A lone tryptophan, set in a helix among the loops of the binding site, is the most distinctive residue on this face of 5-carboxymethyl-2-hydroxymuconate Delta-isomerase from Rhodococcus. This enzyme was the target for a series of variants of an 87-residue minibinder. All structures and binding outcomes described here were predicted by computation, and none was measured in an experiment.

Target sequence: MPHVAIEYTGNLADSLDVNSLVDTLHSAAQKLGVFPHWGIRTYASAIDRYRIADDIAGGDTGYVHVRVKIAGGKDAPTVQRIVDELHSALGRELEEVSSHRPVGFQLEVFEFDPTTTRSGGSIPGSPTAANNAQQSAPSNERR

Starting binder: DEVIKYYMFMVNGIALYFNLLKDGSLIPLDVEYFIPKKPITTEDIKKMKELLKELEKKAKGMSEEEIKKAVEELKKELKKLLGDDAN

Predicted starting complex, target first:
Amino acid sequence: MPHVAIEYTGNLADSLDVNSLVDTLHSAAQKLGVFPHWGIRTYASAIDRYRIADDIAGGDTGYVHVRVKIAGGKDAPTVQRIVDELHSALGRELEEVSSHRPVGFQLEVFEFDPTTTRSGGSIPGSPTAANNAQQSAPSNERR
Amino acid sequence: DEVIKYYMFMVNGIALYFNLLKDGSLIPLDVEYFIPKKPITTEDIKKMKELLKELEKKAKGMSEEEIKKAVEELKKELKKLLGDDAN
């Protein structure tokens, strides 16, 4: 159950392939091997009102902020691997952007309170997608 | 490493997932919290996480058949801890 929530300043739209960024972070989360694939949710929002560092409001300087929310209970080395691998993937996606403008980025991992979290819906592979889907044990393609 | 089996089951609205790797490692995956039939406490979650860590350690060196039995034992222990899902 991770949410990979991406916010990026709108000035990046001409130099950042946002769909590629979403796919790269989603795939990196899959490759970690610690999340059920159906439960990985990666999405991005453009931020149209911003000011970064000493630049002007709406200036040339850009920023990408990624919040990753996980169920928790993983040991510290595993959490660190999640942070490092996703931050590295983010950094590589922004190498091209860096050649066009100043850009910063930050990735954070949060653990939510399980007693105040509720999920639902019909995403394929979810236990709630079809009444009997939870008896299947298909081969997993995670790499 | 390559995943050769995937286990999933639900107990009291908590869906649990495991990958069995080709090298014999059993990896607990991130859980999903659905709608519990009986309230879940922070202490219940802590005990559940301890059981998951124990299984991951114990599963090293087990055969696939032994791992299947250990997963079924975990499910029984979690039913005692968290309560059953009513069908």

In the starting model, the binder laid a loop spanning L29 to F34 across the site, with two strands and a helix supplying further contacts. Each design was made from, and compared with, the best one up to that point, called the reference. The starting binder was the first reference.

The first design carried L29A, in the binder's loop, where the leucine had rested against target V34, F35 and P36. The change seemed to hurt predicted binding badly, and the binder could no longer be placed with confidence. Those target residues form a nonpolar patch, and alanine's methyl group was probably too small to cover it.

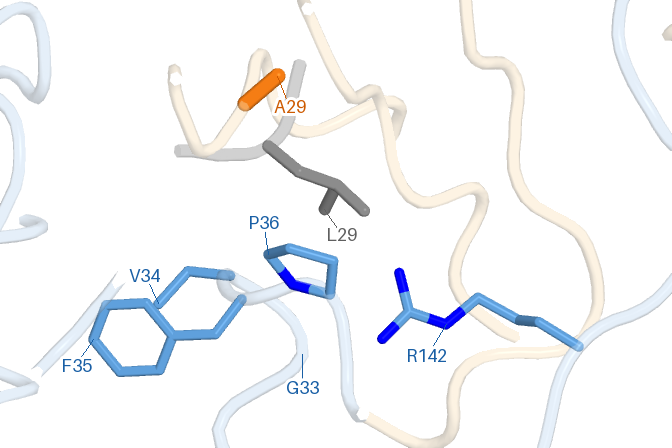
L29A is shown near target V34, F35 and P36, with the old side chain in gray, the new one in orange and target residues in blue. Only one of the repeated predictions is pictured each time, with dashes for its possible hydrogen bonds; a bond that most other predictions lack is treated as absent in the text.

N19I altered an asparagine on the binder's second strand that only grazed target G33. Introducing it was predicted to lower binding sharply, and no reliable complex emerged. So faint a contact does not explain the loss, though the asparagine may have helped shape the binder locally.

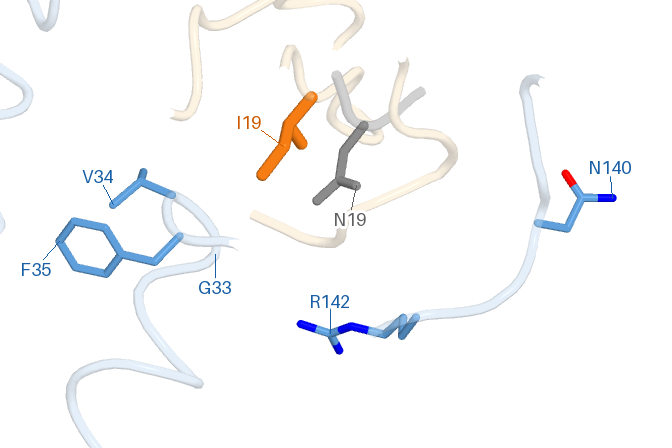
N19I is shown with target G33, V34 and F35.

The next design combined M8V, N19S and I40L. On the binder's first strand, M8 had leaned on target P127, while binder N19 and the loop residue I40 had brushed target G33 and T115, respectively. The computed call was much weaker binding than the reference, with no dependable placement. Valine lacks methionine's reach and may have fallen short of the proline, but the three effects could not be separated.

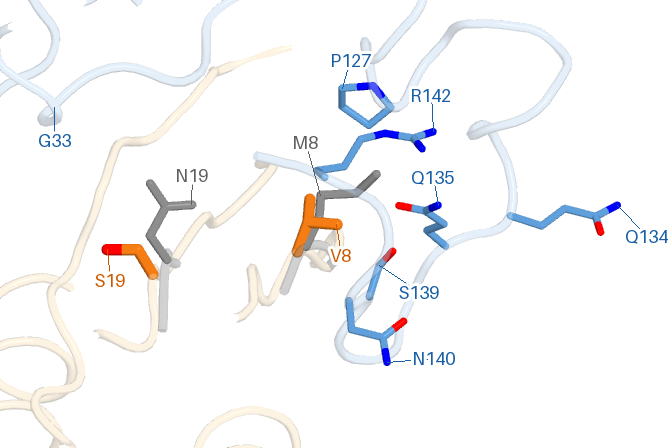
M8V and N19S are shown with target residues including G33 and P127.

E2W put a tryptophan near the binder's amino terminus, where the glutamate had made no lasting contact with the target. The predicted consequence was greatly weakened binding. The model settled on no clear arrangement, and the interface contacts offer no explanation.

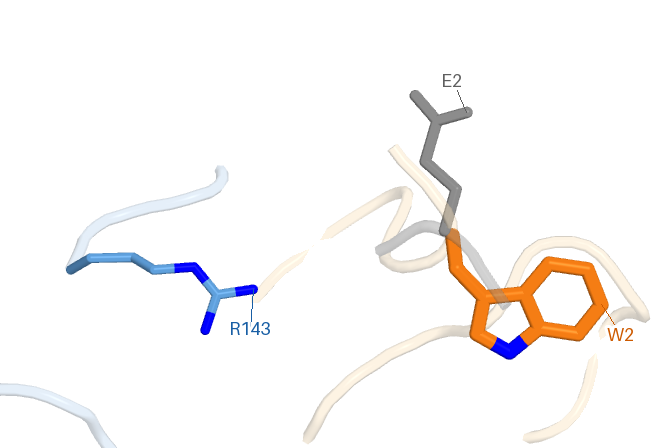
E2W is shown with target R143.

V31Q replaced a valine in the binder's loop that lay in light contact with target M1 and A71. It rendered the binder more potent in the prediction, and this design became the reference. Binder Q31 formed a backbone-to-backbone hydrogen bond with target M1, and its neighbour E32 gained a hydrogen bond to the same target residue's backbone. Because the Q31 bond used main-chain atoms, the benefit probably came from how the loop settled rather than from the new amide itself.

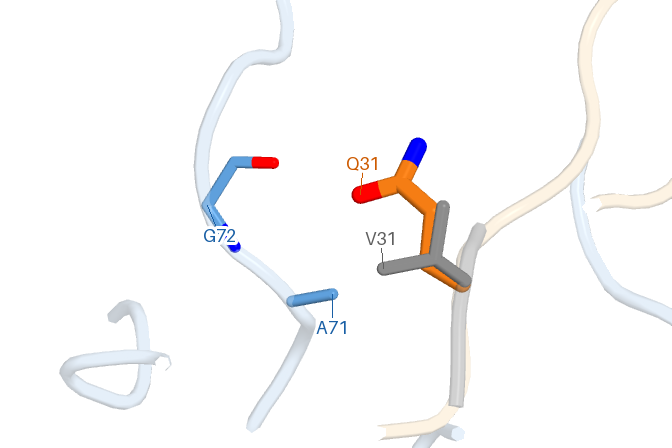
V31Q is shown with target A71 and G72.

With Q31 carried forward, D30S changed the adjacent loop position. The aspartate had nestled among target M1, F35, I70, A71 and K74, forming a salt bridge with K74, a hydrogen bond to the A71 backbone and a main-chain hydrogen bond with V34. The change seemed to do severe harm to modelled binding, leaving the binder's position uncertain. Serine is shorter and uncharged, so it probably could not span the same partners, and it cannot form a salt bridge.

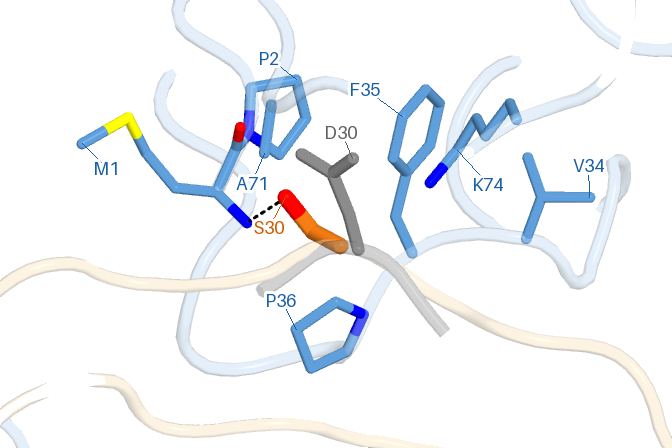
D30S is shown among target M1, V34, F35, A71 and K74.

L29E put a glutamate where the binder's leucine met target V34, F35 and P36. Introducing it was predicted to lower binding steeply, and no trustworthy complex formed. Glutamate has enough length, but pressing its carboxylate against this nonpolar patch would likely strip away water with little in return.

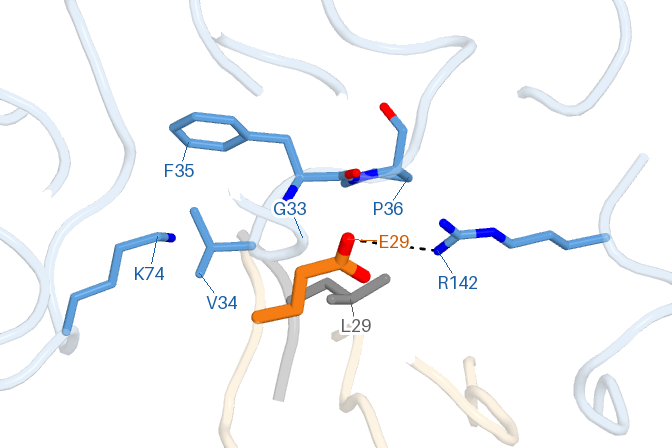
L29E is shown with target V34, F35, P36 and K74.

Y6R changed a tyrosine on the binder's first strand that, in the reference, lay against R142 near the end of the target chain. The computed call was essentially unchanged binding, so the reference stayed. Binder R6 found no steady partner, while binder Y33 picked up a contact with target F112. The contact with the target's tail apparently counted for little in this background.

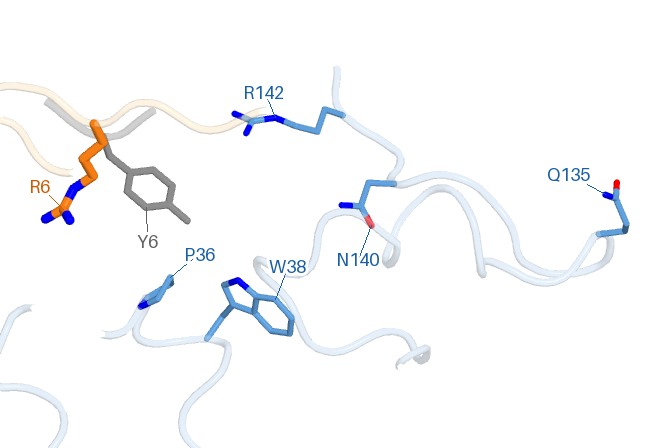
Y6R is shown with target P36, W38 and R142.

L29Y, D30V and I40T came together, all in binder loops. The leucine had covered target V34, F35 and P36, the aspartate had paired with target K74 and the A71 backbone, and the isoleucine had skimmed target T115. The predicted consequence was far weaker binding, with no convincing placement. Tyrosine may have been too bulky for the patch, and valine has no polar group to replace the carboxylate, but no single mutation can be blamed.

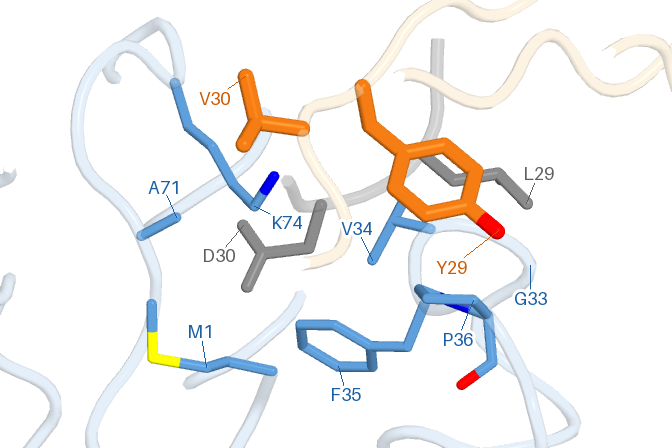
D30V and L29Y, with the variant laid onto the earlier design's pose, are shown near target V34, F35, P36, A71 and K74.

Another design joined M8R, Y33L and K53I. Binder M8 had touched target P127, and K53, on the binder's first helix, had just reached target G73. Binder Y33 had sat against target M1, A71, P114 and T117, its backbone hydrogen-bonded to that of S119. The trio rendered the binder far less potent in the prediction, and its position was unresolved. Losing the aromatic ring or putting a charge beside the target's proline could each have contributed.

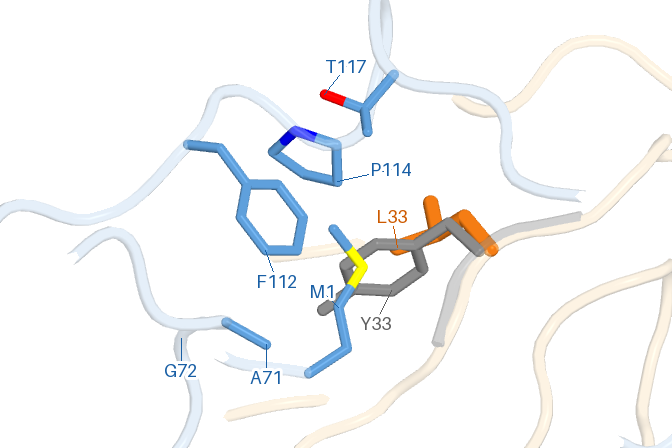
Y33L is shown with target M1, A71, F112, P114 and T117.

E2G, D30E and I40L followed. Binder E2 had no regular partner and I40 scarcely met target T115, whereas binder D30 held target K74 and the A71 backbone. These changes seemed to hurt predicted binding greatly, and the model gave no firm complex. Glutamate keeps the charge but adds a methylene, which may have been too much for a close-fitting site, although the accompanying mutations leave that unproven.

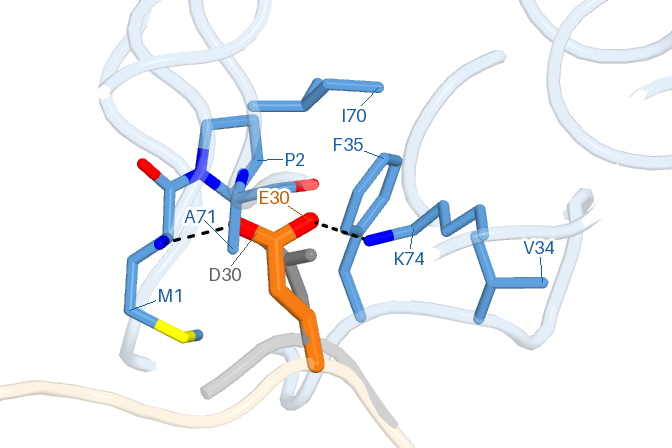
D30E is shown among target M1, F35, I70, A71 and K74.

K49H changed a lysine on the binder's first helix that had rested on target G73. Introducing it was predicted to raise binding, and this design became the reference. Binder H49 lay against both G72 and G73 of the target and hydrogen-bonded to the G72 backbone. Meanwhile, binder Y33 traded its contact with target A71 for one with F112. Glycines leave their backbone accessible, and a compact ring able to form hydrogen bonds plausibly suited that surface better than a flexible lysine.

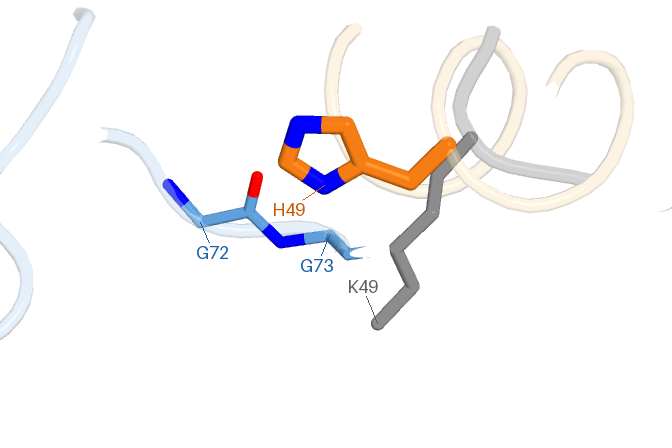
K49H is shown with target G72 and G73.

On a reference now holding Q31 and H49, A15K lengthened a residue on the binder's second strand that had lightly touched target P127. The computed call was much weaker binding. The lysine still only grazed the proline, but the binder shifted, its M8 leaving target P127 and its F34 leaving target W38. There was probably too little room for a long, charged side chain without disturbing the surrounding packing.

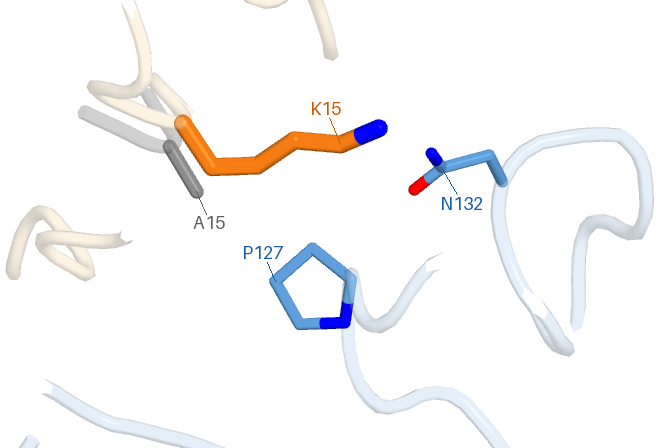
A15K is shown with target P127 and N132.

Y17T, Y33F and K68Q were made together. On the binder's second strand, Y17 had lain against target P36 and W38 and hydrogen-bonded to the latter. Binder Y33 had contacted target F112, P114 and the S119 backbone, while K68, on the binder's second helix, had no stable contact. The predicted consequence was strengthened binding, and all three mutations passed into the reference.

Binder F33 kept the tyrosine's contacts, suggesting that the hydroxyl was dispensable. Binder T17 only brushed target P36 and W38, but binder Y6 now hydrogen-bonded to that tryptophan, and binder M8 and A15 closed against it. The smaller threonine may have let the strands settle around the indole ring, though none of the three mutations was tested alone.

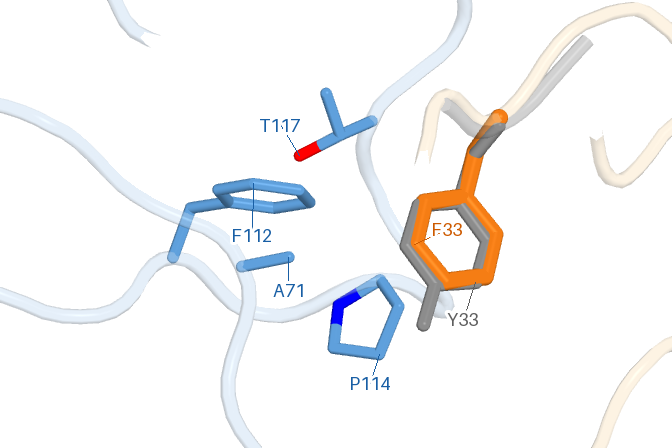
Y33F is shown with target A71, F112, P114 and T117.

L29P placed a proline where the binder's leucine still covered target V34, F35 and P36. It rendered the binder much less potent in the prediction. The proline made only glancing contact with target K74, and the binder moved. Its T17 met target P36 and its N19 bonded to the backbones of target G33 and F35, but its Y6 and A15 lost target W38, and its D30 lost the main-chain bond to target V34. Proline likely both uncovered the patch and constrained the loop's backbone.

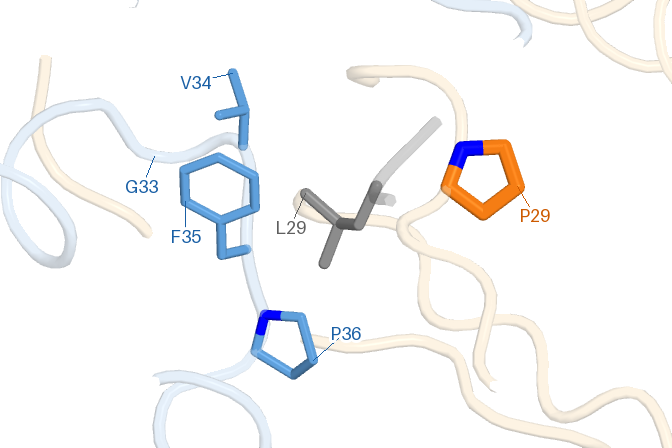
L29P is shown with target G33, V34, F35 and P36.

F34Q replaced a phenylalanine in the binder's loop that had fitted among target W38, S119, G120, P127 and T128. The change seemed to hurt modelled binding severely, and the reference stood. Binder Q34 retained only target T128 from that group and added a hydrogen bond to target N131. Binder M8 and A15 also lost target W38, and binder M10 lost target P127. The ring had probably organized a nonpolar cluster that a new hydrogen bond could not replace.

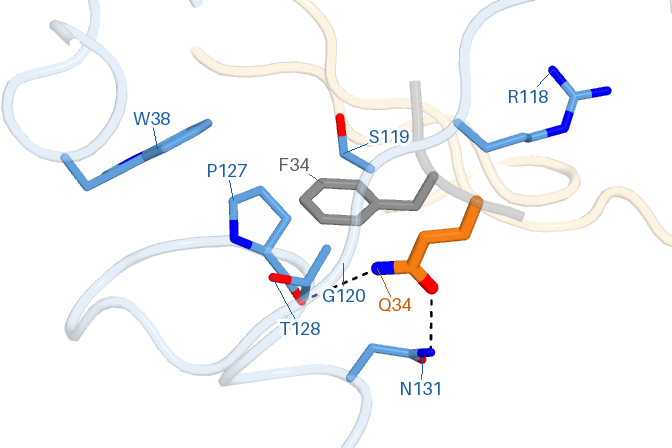
F34Q is shown among target W38, S119, G120, P127, T128 and N131.

The best design overall carried Y17T, V31Q, Y33F, K49H and K68Q. Its predicted binding was far better than that of the starting binder, and its interface was modelled with confidence.

Final binder: DEVIKYYMFMVNGIALTFNLLKDGSLIPLDQEFFIPKKPITTEDIKKMHELLKELEKKAKGMSEEEIQKAVEELKKELKKLLGDDAN

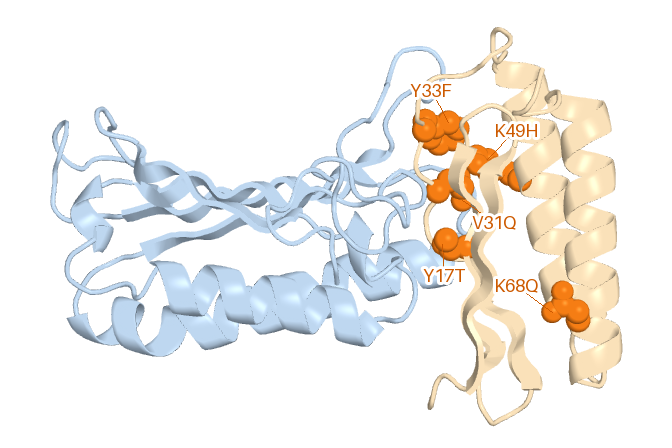
The whole final complex is shown with the target in pale blue, the binder in pale orange and the side chains that differ from the start as orange spheres.

Taken together, the predictions favored an interface carried by the binder's loop from positions 29 to 34. They preferred leucine at 29 for the target's V34, F35 and P36 patch, and aspartate at 30 for target K74 and the nearby backbone. Glutamine did better than valine at 31, although in the final model it simply rested on target A71. Binder E32, never varied, formed a salt bridge with target R41 and hydrogen bonds with target M1 and S119. The favored loop ended in aromatic rings, with position 33 against target F112 and P114, and position 34 between target W38 and P127.

Around that loop, the predictions favored histidine at binder position 49 against the target's G72 and G73. They also favored a strand surface that accommodated target W38, with Y6, M8 and a small A15 meeting the ring, an arrangement that appeared when T17 arrived with its two companion mutations. They disfavored a small, charged or proline residue at binder position 29, serine at 30, lysine at 15 and glutamine at 34. Binder positions with little or no contact were not automatically free to change, since N19I and E2W each brought a large predicted loss.